# Designing a minibinder against ATP synthase subunit delta

Target, ATP synthase subunit delta from Eubacteriales (possibly a single domain): MTQISNNYGLVLLESAILANEIEDTKKVIFDQPMLLEALKSPIVSLAEKEKIIDAVFPEGIRKFLKVVAVHHDFNKIQDIFAAYDKHRRKKEQEILATIYYVQKPDTREIEQIQETLAKRFHAQKVTIEWIEKKKLIGGFIIQVGDIEMDWSMEGRLRQLENKLTRR

Starting minibinder, 87 residues: MSLAEAQRRLEALFRELRRSFDENDPARQRRVVRRIVRLARRFSETHDPREVAVLVFVAAHRFRKYARRRGGSGSDSAFSHIVREVA

Modelled complex:
Amino acid sequence: MTQISNNYGLVLLESAILANEIEDTKKVIFDQPMLLEALKSPIVSLAEKEKIIDAVFPEGIRKFLKVVAVHHDFNKIQDIFAAYDKHRRKKEQEILATIYYVQKPDTREIEQIQETLAKRFHAQKVTIEWIEKKKLIGGFIIQVGDIEMDWSMEGRLRQLENKLTRR
Amino acid sequence: MSLAEAQRRLEALFRELRRSFDENDPARQRRVVRRIVRLARRFSETHDPREVAVLVFVAAHRFRKYARRRGGSGSDSAFSHIVREVA
Repeated sequence: MTQISNNYGLVLLESAILANEIEDTKKVIFDQPMLLEALKSPIVSLAEKEKIIDAVFPEGIRKFLKVVAVHHDFNKIQDIFAAYDKHRRKKEQEILATIYYVQKPDTREIEQIQETLAKRFHAQKVTIEWIEKKKLIGGFIIQVGDIEMDWSMEGRLRQLENKLTRR
Repeated sequence: MSLAEAQRRLEALFRELRRSFDENDPARQRRVVRRIVRLARRFSETHDPREVAVLVFVAAHRFRKYARRRGGSGSDSAFSHIVREVA
């Protein structure tokens, strides 16, 4: 990944361009390799490339794509999107945790849960969806993606019983 | 008319355009280009104009490459006309 592609990717990330417009653009380019060939081609004039861009791509990304065309950088478009995705994932290292509870924790406890989950999942932001589960004795059951963590009182007692009887 | 039928008709017109170019028949080339533009505009009324534009531009670019390998200058005019009128 070149410095030029990295800089384009940062411009995309910091732009007002909507994420769905960026994804739609990726799809058009991926699905239509001959369209990309036309945008890269030196026999297609800048004016023609700009008309193609206006006719084919979402409005919010058109100015960006015209800058790419002016600098003859469509040969880098895949690296540009890769750089955007890399920076976006780093910025948005966000996970969703679903937490089942009986008694909702106070602010300090919420912060401790978020810090623990951030460290475990290497995330910078933890968004919590709270779901009441009246059958819990106490504590929490936490789901992140396919992973379930049983931090309930019942689960802690079961773990202790397992350690005492485990062979 | 379905998008698949539109694509098939468009491909048939570009085959005719290629033949008119091979035969060095510029009047026929211009007539075929006008038919391509009319077809694209008609399909854009009943289909997503962006999808229609992609089909047309891809086929026009293939024709331009074909014609340039064979030394023709008329292909540049056809491509420019199609892009201008369909965009």

The target site combines a nonpolar surface (Met34, Leu35, Ala38, Ile52, Ala55 and Val56 in helices, Ile43 and Val44 in a loop) with charged Glu48 and Lys51. The binder meets it mainly through helices 3 and 4. All structures here, and all gains or losses in binding, come from computation rather than measurement. Each variant is built from and compared with the parent, the best design so far.

## 1. V83K

Problem: What happens when lysine replaces Val83 in binder helix 4?

Solution: The variant is far less likely to bind, by the model. Val83 rests against target Glu48 and Lys51, and with lysine the binder cannot be placed reliably. A long, positive side chain may fit poorly beside Lys51, despite the nearby glutamate.

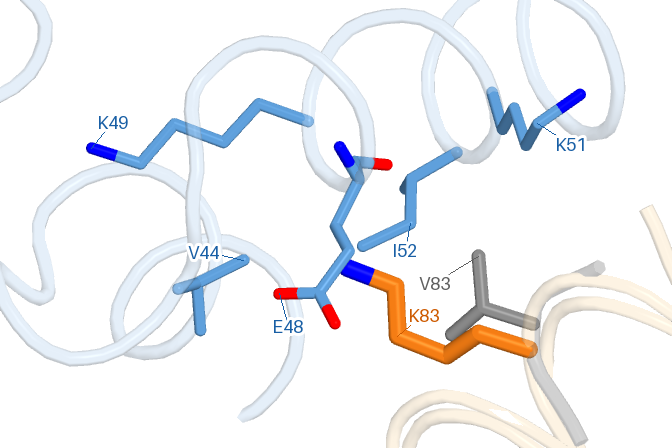
V83K overlaid on the parent's pose, with the old side chain gray, the new one orange, and target residues including Glu48, Lys51 and Ile52 blue. These views use one predicted model apiece and draw its polar contacts as dashes; some don't hold up in repeat predictions, and the text doesn't count them.

## 2. R62M

Problem: How does R62M, which removes a charge from binder helix 3, fare?

Solution: A weaker binder is expected. Binder Arg62 only grazes target Met34, and the variant's position is uncertain. So light a contact does not explain the loss.

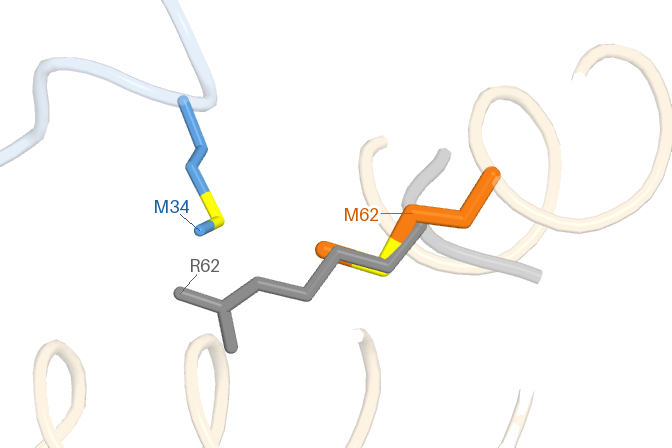
R62M beside target Met34.

## 3. R50Q and A53I

Problem: What follows from pairing R50Q with A53I in binder helix 3?

Solution: By the model, binding becomes much less likely. In the parent, Arg50 lies against target Val56, while Ala53 skims target Ala55 and Val56. No dependable arrangement emerges for the variant. Either glutamine's shorter reach or isoleucine's bulk could be responsible.

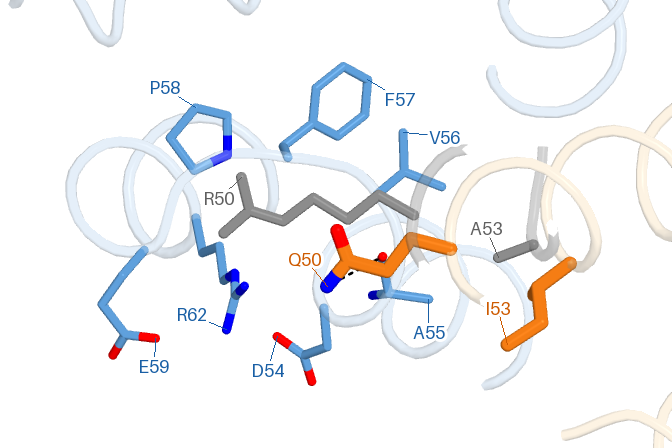
R50Q and A53I near target Ala55, Val56, Phe57 and Pro58.

## 4. A53L and R68G

Problem: What if binder helix 3 takes both A53L and R68G?

Solution: This variant is expected to be a much weaker binder. It enlarges Ala53 beside target Ala55 and Val56, deletes the side chain that meets target Ile43, and has no clear docking position. Crowding, lost packing and glycine's tendency to loosen helices are all plausible causes.

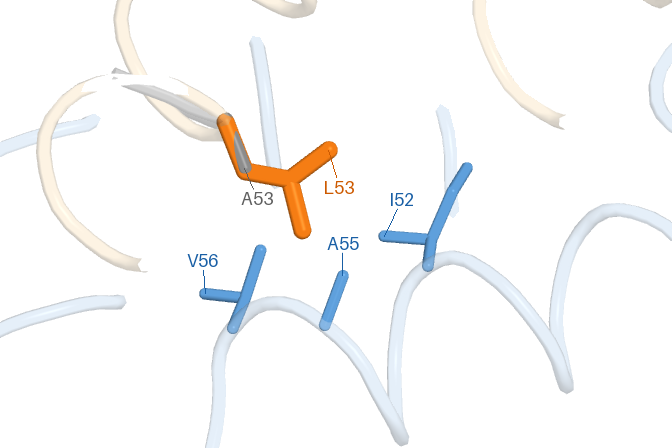
A53L overlaid on the parent's pose, with target Ile52, Ala55 and Val56.

## 5. V83T

Problem: Threonine resembles valine in shape. What does V83T do in binder helix 4?

Solution: It makes binding less likely, by the model. Valine's packing against target Glu48 and Lys51 gives way to an uncertain interface. Together with V83K, this suggests that the position prefers a nonpolar group against the carbon stems of those charged residues.

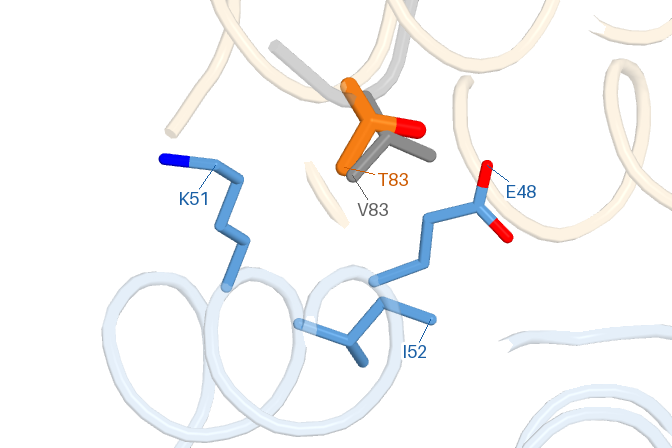
V83T with target Glu48, Lys51 and Ile52.

## 6. A53V and R64N

Problem: How do A53V and R64N together affect binder helix 3?

Solution: The result is expected to be a weaker binder. Like alanine, Val53 only brushes target Ala55 and Val56. Binder Arg64 packs against target Ile43, hydrogen-bonds to its backbone and forms a salt bridge with target Glu48, whereas the shorter, neutral Asn64 scarcely reaches Ile43 and Val44. Losing those bonds is the likelier cause, though neither substitution is tested alone.

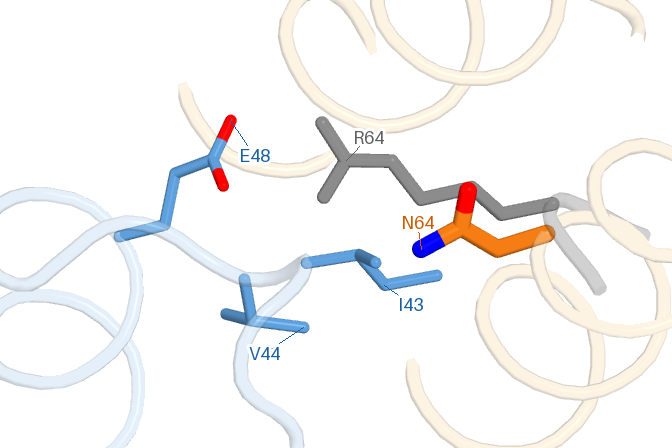
R64N with target Ile43, Val44 and Glu48.

## 7. R50L and R68Y

Problem: What comes of replacing two arginines in binder helix 3 through R50L and R68Y?

Solution: The model rates binding far less likely. These arginines meet target Val56 and Ile43, respectively, and their replacements yield no trustworthy complex. Long, flexible side chains may suit these edges of the site, but the two effects cannot be separated.

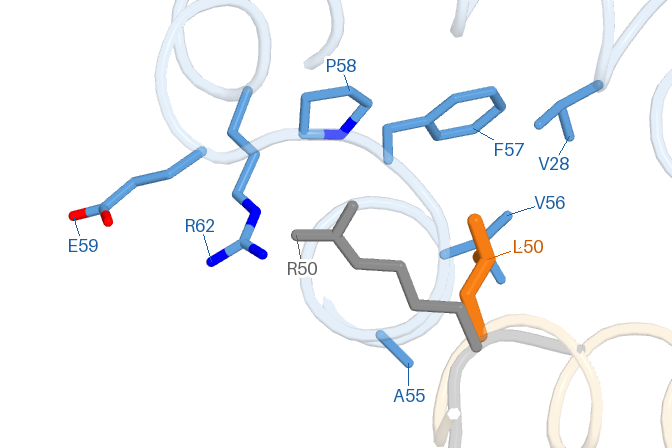
R50L overlaid on the parent's pose, near target Ala55, Val56, Phe57 and Pro58.

## 8. F57I and S75A

Problem: What happens with F57I in binder helix 3 and S75A in helix 4?

Solution: A much stronger binder is expected, and this variant becomes the parent. Binder Phe57 spans target Ile52, Ala55 and Val56, while Ile57 rests on Ile52 alone. Binder Ala53 now settles against target Ala55, and binder Val83 against target Ile52. The smaller nonpolar side chain may let the helices seat more closely. Position 75 has no consistent target contact before or after, but alanine could contribute by stabilizing its helix.

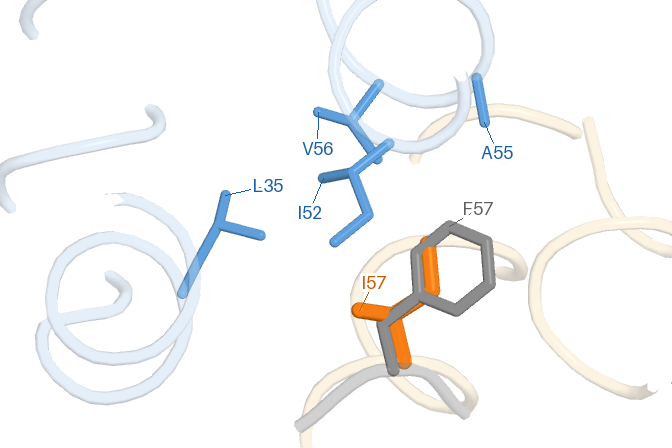
F57I with target Leu35, Ile52, Ala55 and Val56.

## 9. I57L and F79D

Problem: How does this parent respond to I57L in helix 3 plus F79D in helix 4?

Solution: It becomes far less likely to bind, by the model. The parent's Ile57 contacts target Ile52, and its Phe79 covers target Val44 and Glu48; the variant's contacts are unresolved. Aspartate may sacrifice packing and repel Glu48, although leucine's different branching could also matter.

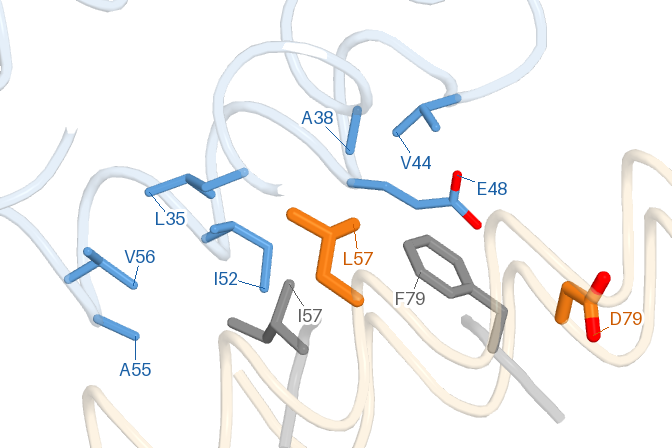
I57L and F79D near target Val44, Glu48, Ile52 and Val56.

## 10. A53Q and A87Y

Problem: What is the effect of A53Q in helix 3 with A87Y at the binder's C-terminus?

Solution: The pair is expected to give a far weaker binder. Ala53 sits against target Ala55, and Ala87 against target Lys51. The variant finds no convincing fit, perhaps because one or both spots lack room for a larger residue.

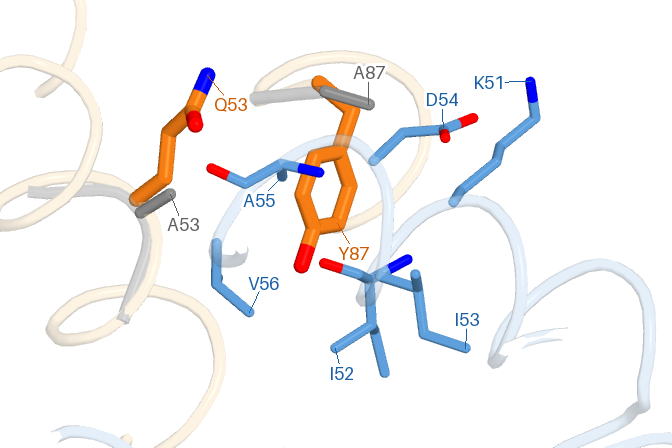
A53Q and A87Y overlaid on the parent's pose, near target Lys51, Ala55 and Val56.

## 11. A53G and F79Y

Problem: What about A53G in binder helix 3 alongside F79Y in helix 4?

Solution: By the model, binding is about as likely as before, and the parent is retained. Tyr79 preserves the ring's contacts with target Val44 and Glu48. Gly53 gives up packing against target Ala55 and merely skims Val56, while binder Val58 loses target Leu35. Meanwhile, binder Arg50 gains a hydrogen bond to the Val56 backbone and contacts with target Phe57 and Pro58. These shifts may offset one another.

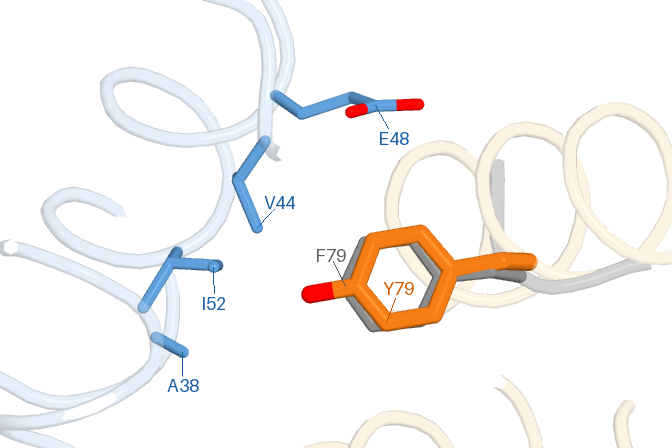
F79Y with target Ala38, Val44, Glu48 and Ile52.

## 12. S80Y

Problem: How does tyrosine fare in place of Ser80 in binder helix 4?

Solution: Much weaker binding is expected. Ser80 nestles against target Glu48 and hydrogen-bonds to it, whereas the variant has no well-defined placement. Tyrosine also carries a hydroxyl, but its ring probably holds that group too far out and crowds the contact.

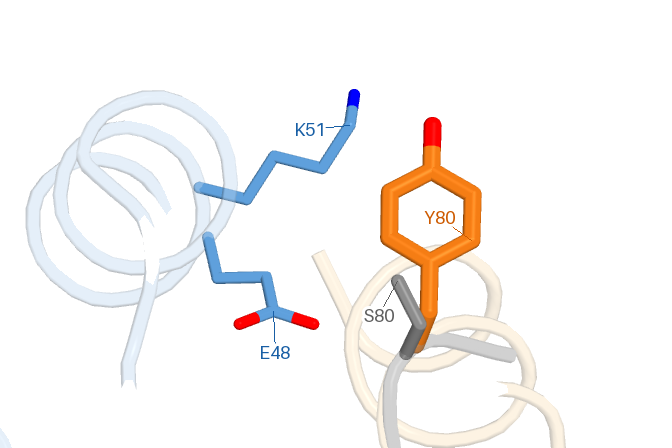
S80Y with target Glu48 and Lys51.

## 13. H61E and R68I

Problem: What results from combining H61E and R68I in binder helix 3?

Solution: The model makes this variant much less likely to bind. Glu61 keeps histidine's contacts with target Met34 and Ala38, but Ile68 hardly reaches target Ile43, where arginine packs. Binder Arg64 loses both its hydrogen bond to Ile43 and its salt bridge to target Glu48. Binder Val58 trades target Leu35 for Gln32, and binder Lys65 picks up Met34. A negative charge on a nonpolar patch, a shorter residue at position 68, or both may unsettle the interface.

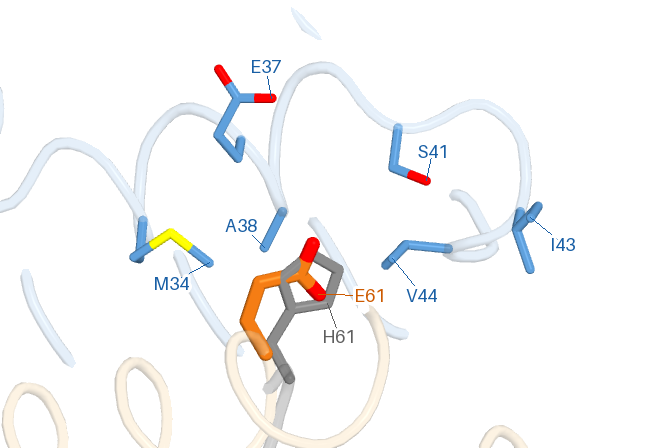
H61E near target Met34, Glu37, Ala38 and Ile43.

## 14. H61F

Problem: What does H61F alone do in binder helix 3?

Solution: The variant is expected to be a stronger binder and becomes the parent. His61 contacts target Met34 and Ala38; Phe61 keeps both and extends to target Glu37, Ser41, Ile43 and Val44. A larger, nonpolar ring probably fills this mostly hydrophobic space between helix and loop better than histidine or glutamate.

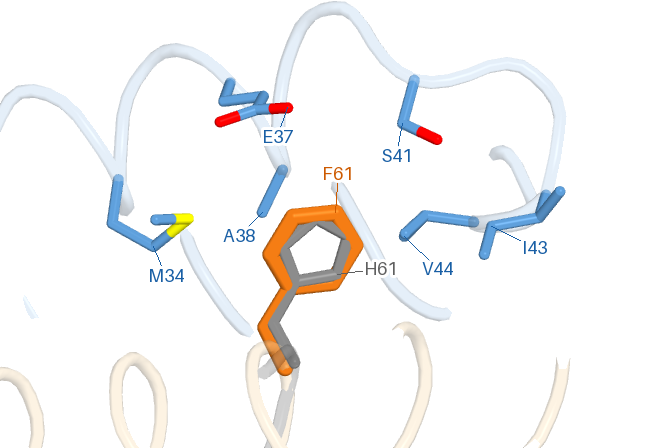
H61F with target Met34, Glu37, Ala38, Ser41, Ile43 and Val44.

## 15. R50H

Problem: How does R50H in binder helix 3 compare with this parent?

Solution: Binding is far less likely, by the model. His50 forms a hydrogen bond to the backbone of target Ala55 but loses arginine's packing against target Val56. The new bond apparently cannot make up for arginine's reach or charge, an inference consistent with the variants containing R50Q and R50L.

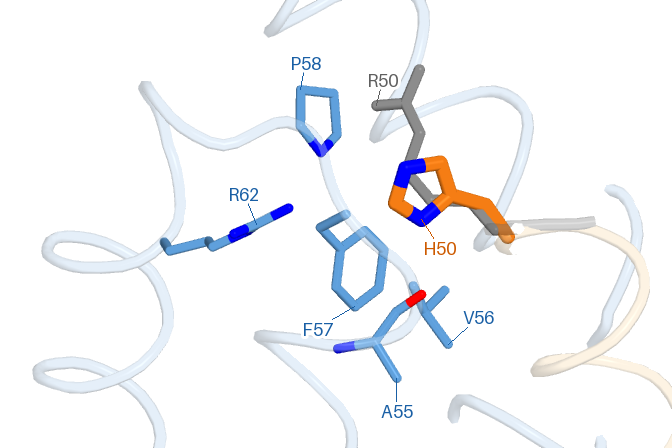
R50H near target Ala55, Val56, Phe57 and Pro58.

## 16. F79K

Problem: What happens when lysine replaces Phe79 in binder helix 4?

Solution: The expectation is a much weaker binder. Phe79 lies across target Val44 and Glu48. Lysine could in principle pair with that glutamate, yet no reliable complex appears. Alongside the aspartate and tyrosine variants, this suggests that ring packing matters more here than charge pairing.

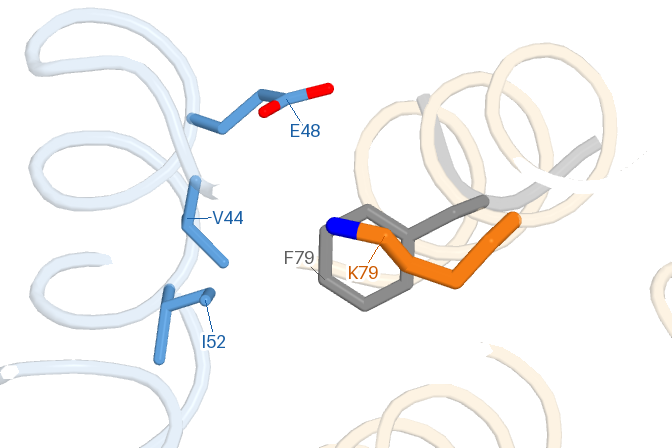
F79K overlaid on the parent's pose, with target Val44, Glu48 and Ile52.

## What this target wants from a binder

The best design carries F57I, H61F and S75A and is expected to be a far stronger binder than the start, with a confidently predicted interface.

Final sequence: MSLAEAQRRLEALFRELRRSFDENDPARQRRVVRRIVRLARRFSETHDPREVAVLVIVAAFRFRKYARRRGGSGADSAFSHIVREVA

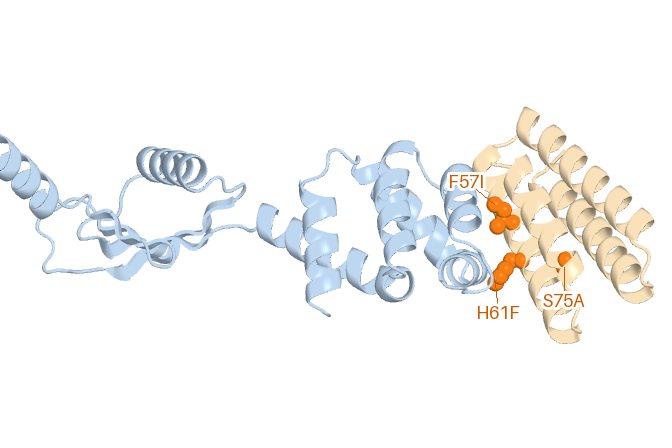
The final complex, with the target pale blue, the binder pale orange, and the side chains from F57I, H61F and S75A as orange spheres.

The predictions favor a nonpolar core on binder helix 3: compact Ile57 against target Ile52 (tested only with S75A), Val54 and Val58 alongside, and aromatic Phe61 reaching from target Met34 to Val44. On helix 4, they favor a ring at position 79, a small hydrogen-bonding residue at 80 facing target Glu48, and nonpolar valine at 83.

Around that core, they favor keeping the binder's arginines: Arg50 on target Val56, Arg62 by Met34, and Arg64 bridging Glu48 and the Ile43 backbone, with Arg68 also on Ile43. They disfavor charge at binder positions 79 and 83, bulk at 80, and possibly an acid at 61 or anything larger than alanine at 53 and 87. Those last preferences, like the ones for Arg64 and Arg68, rest on paired substitutions and are less certain.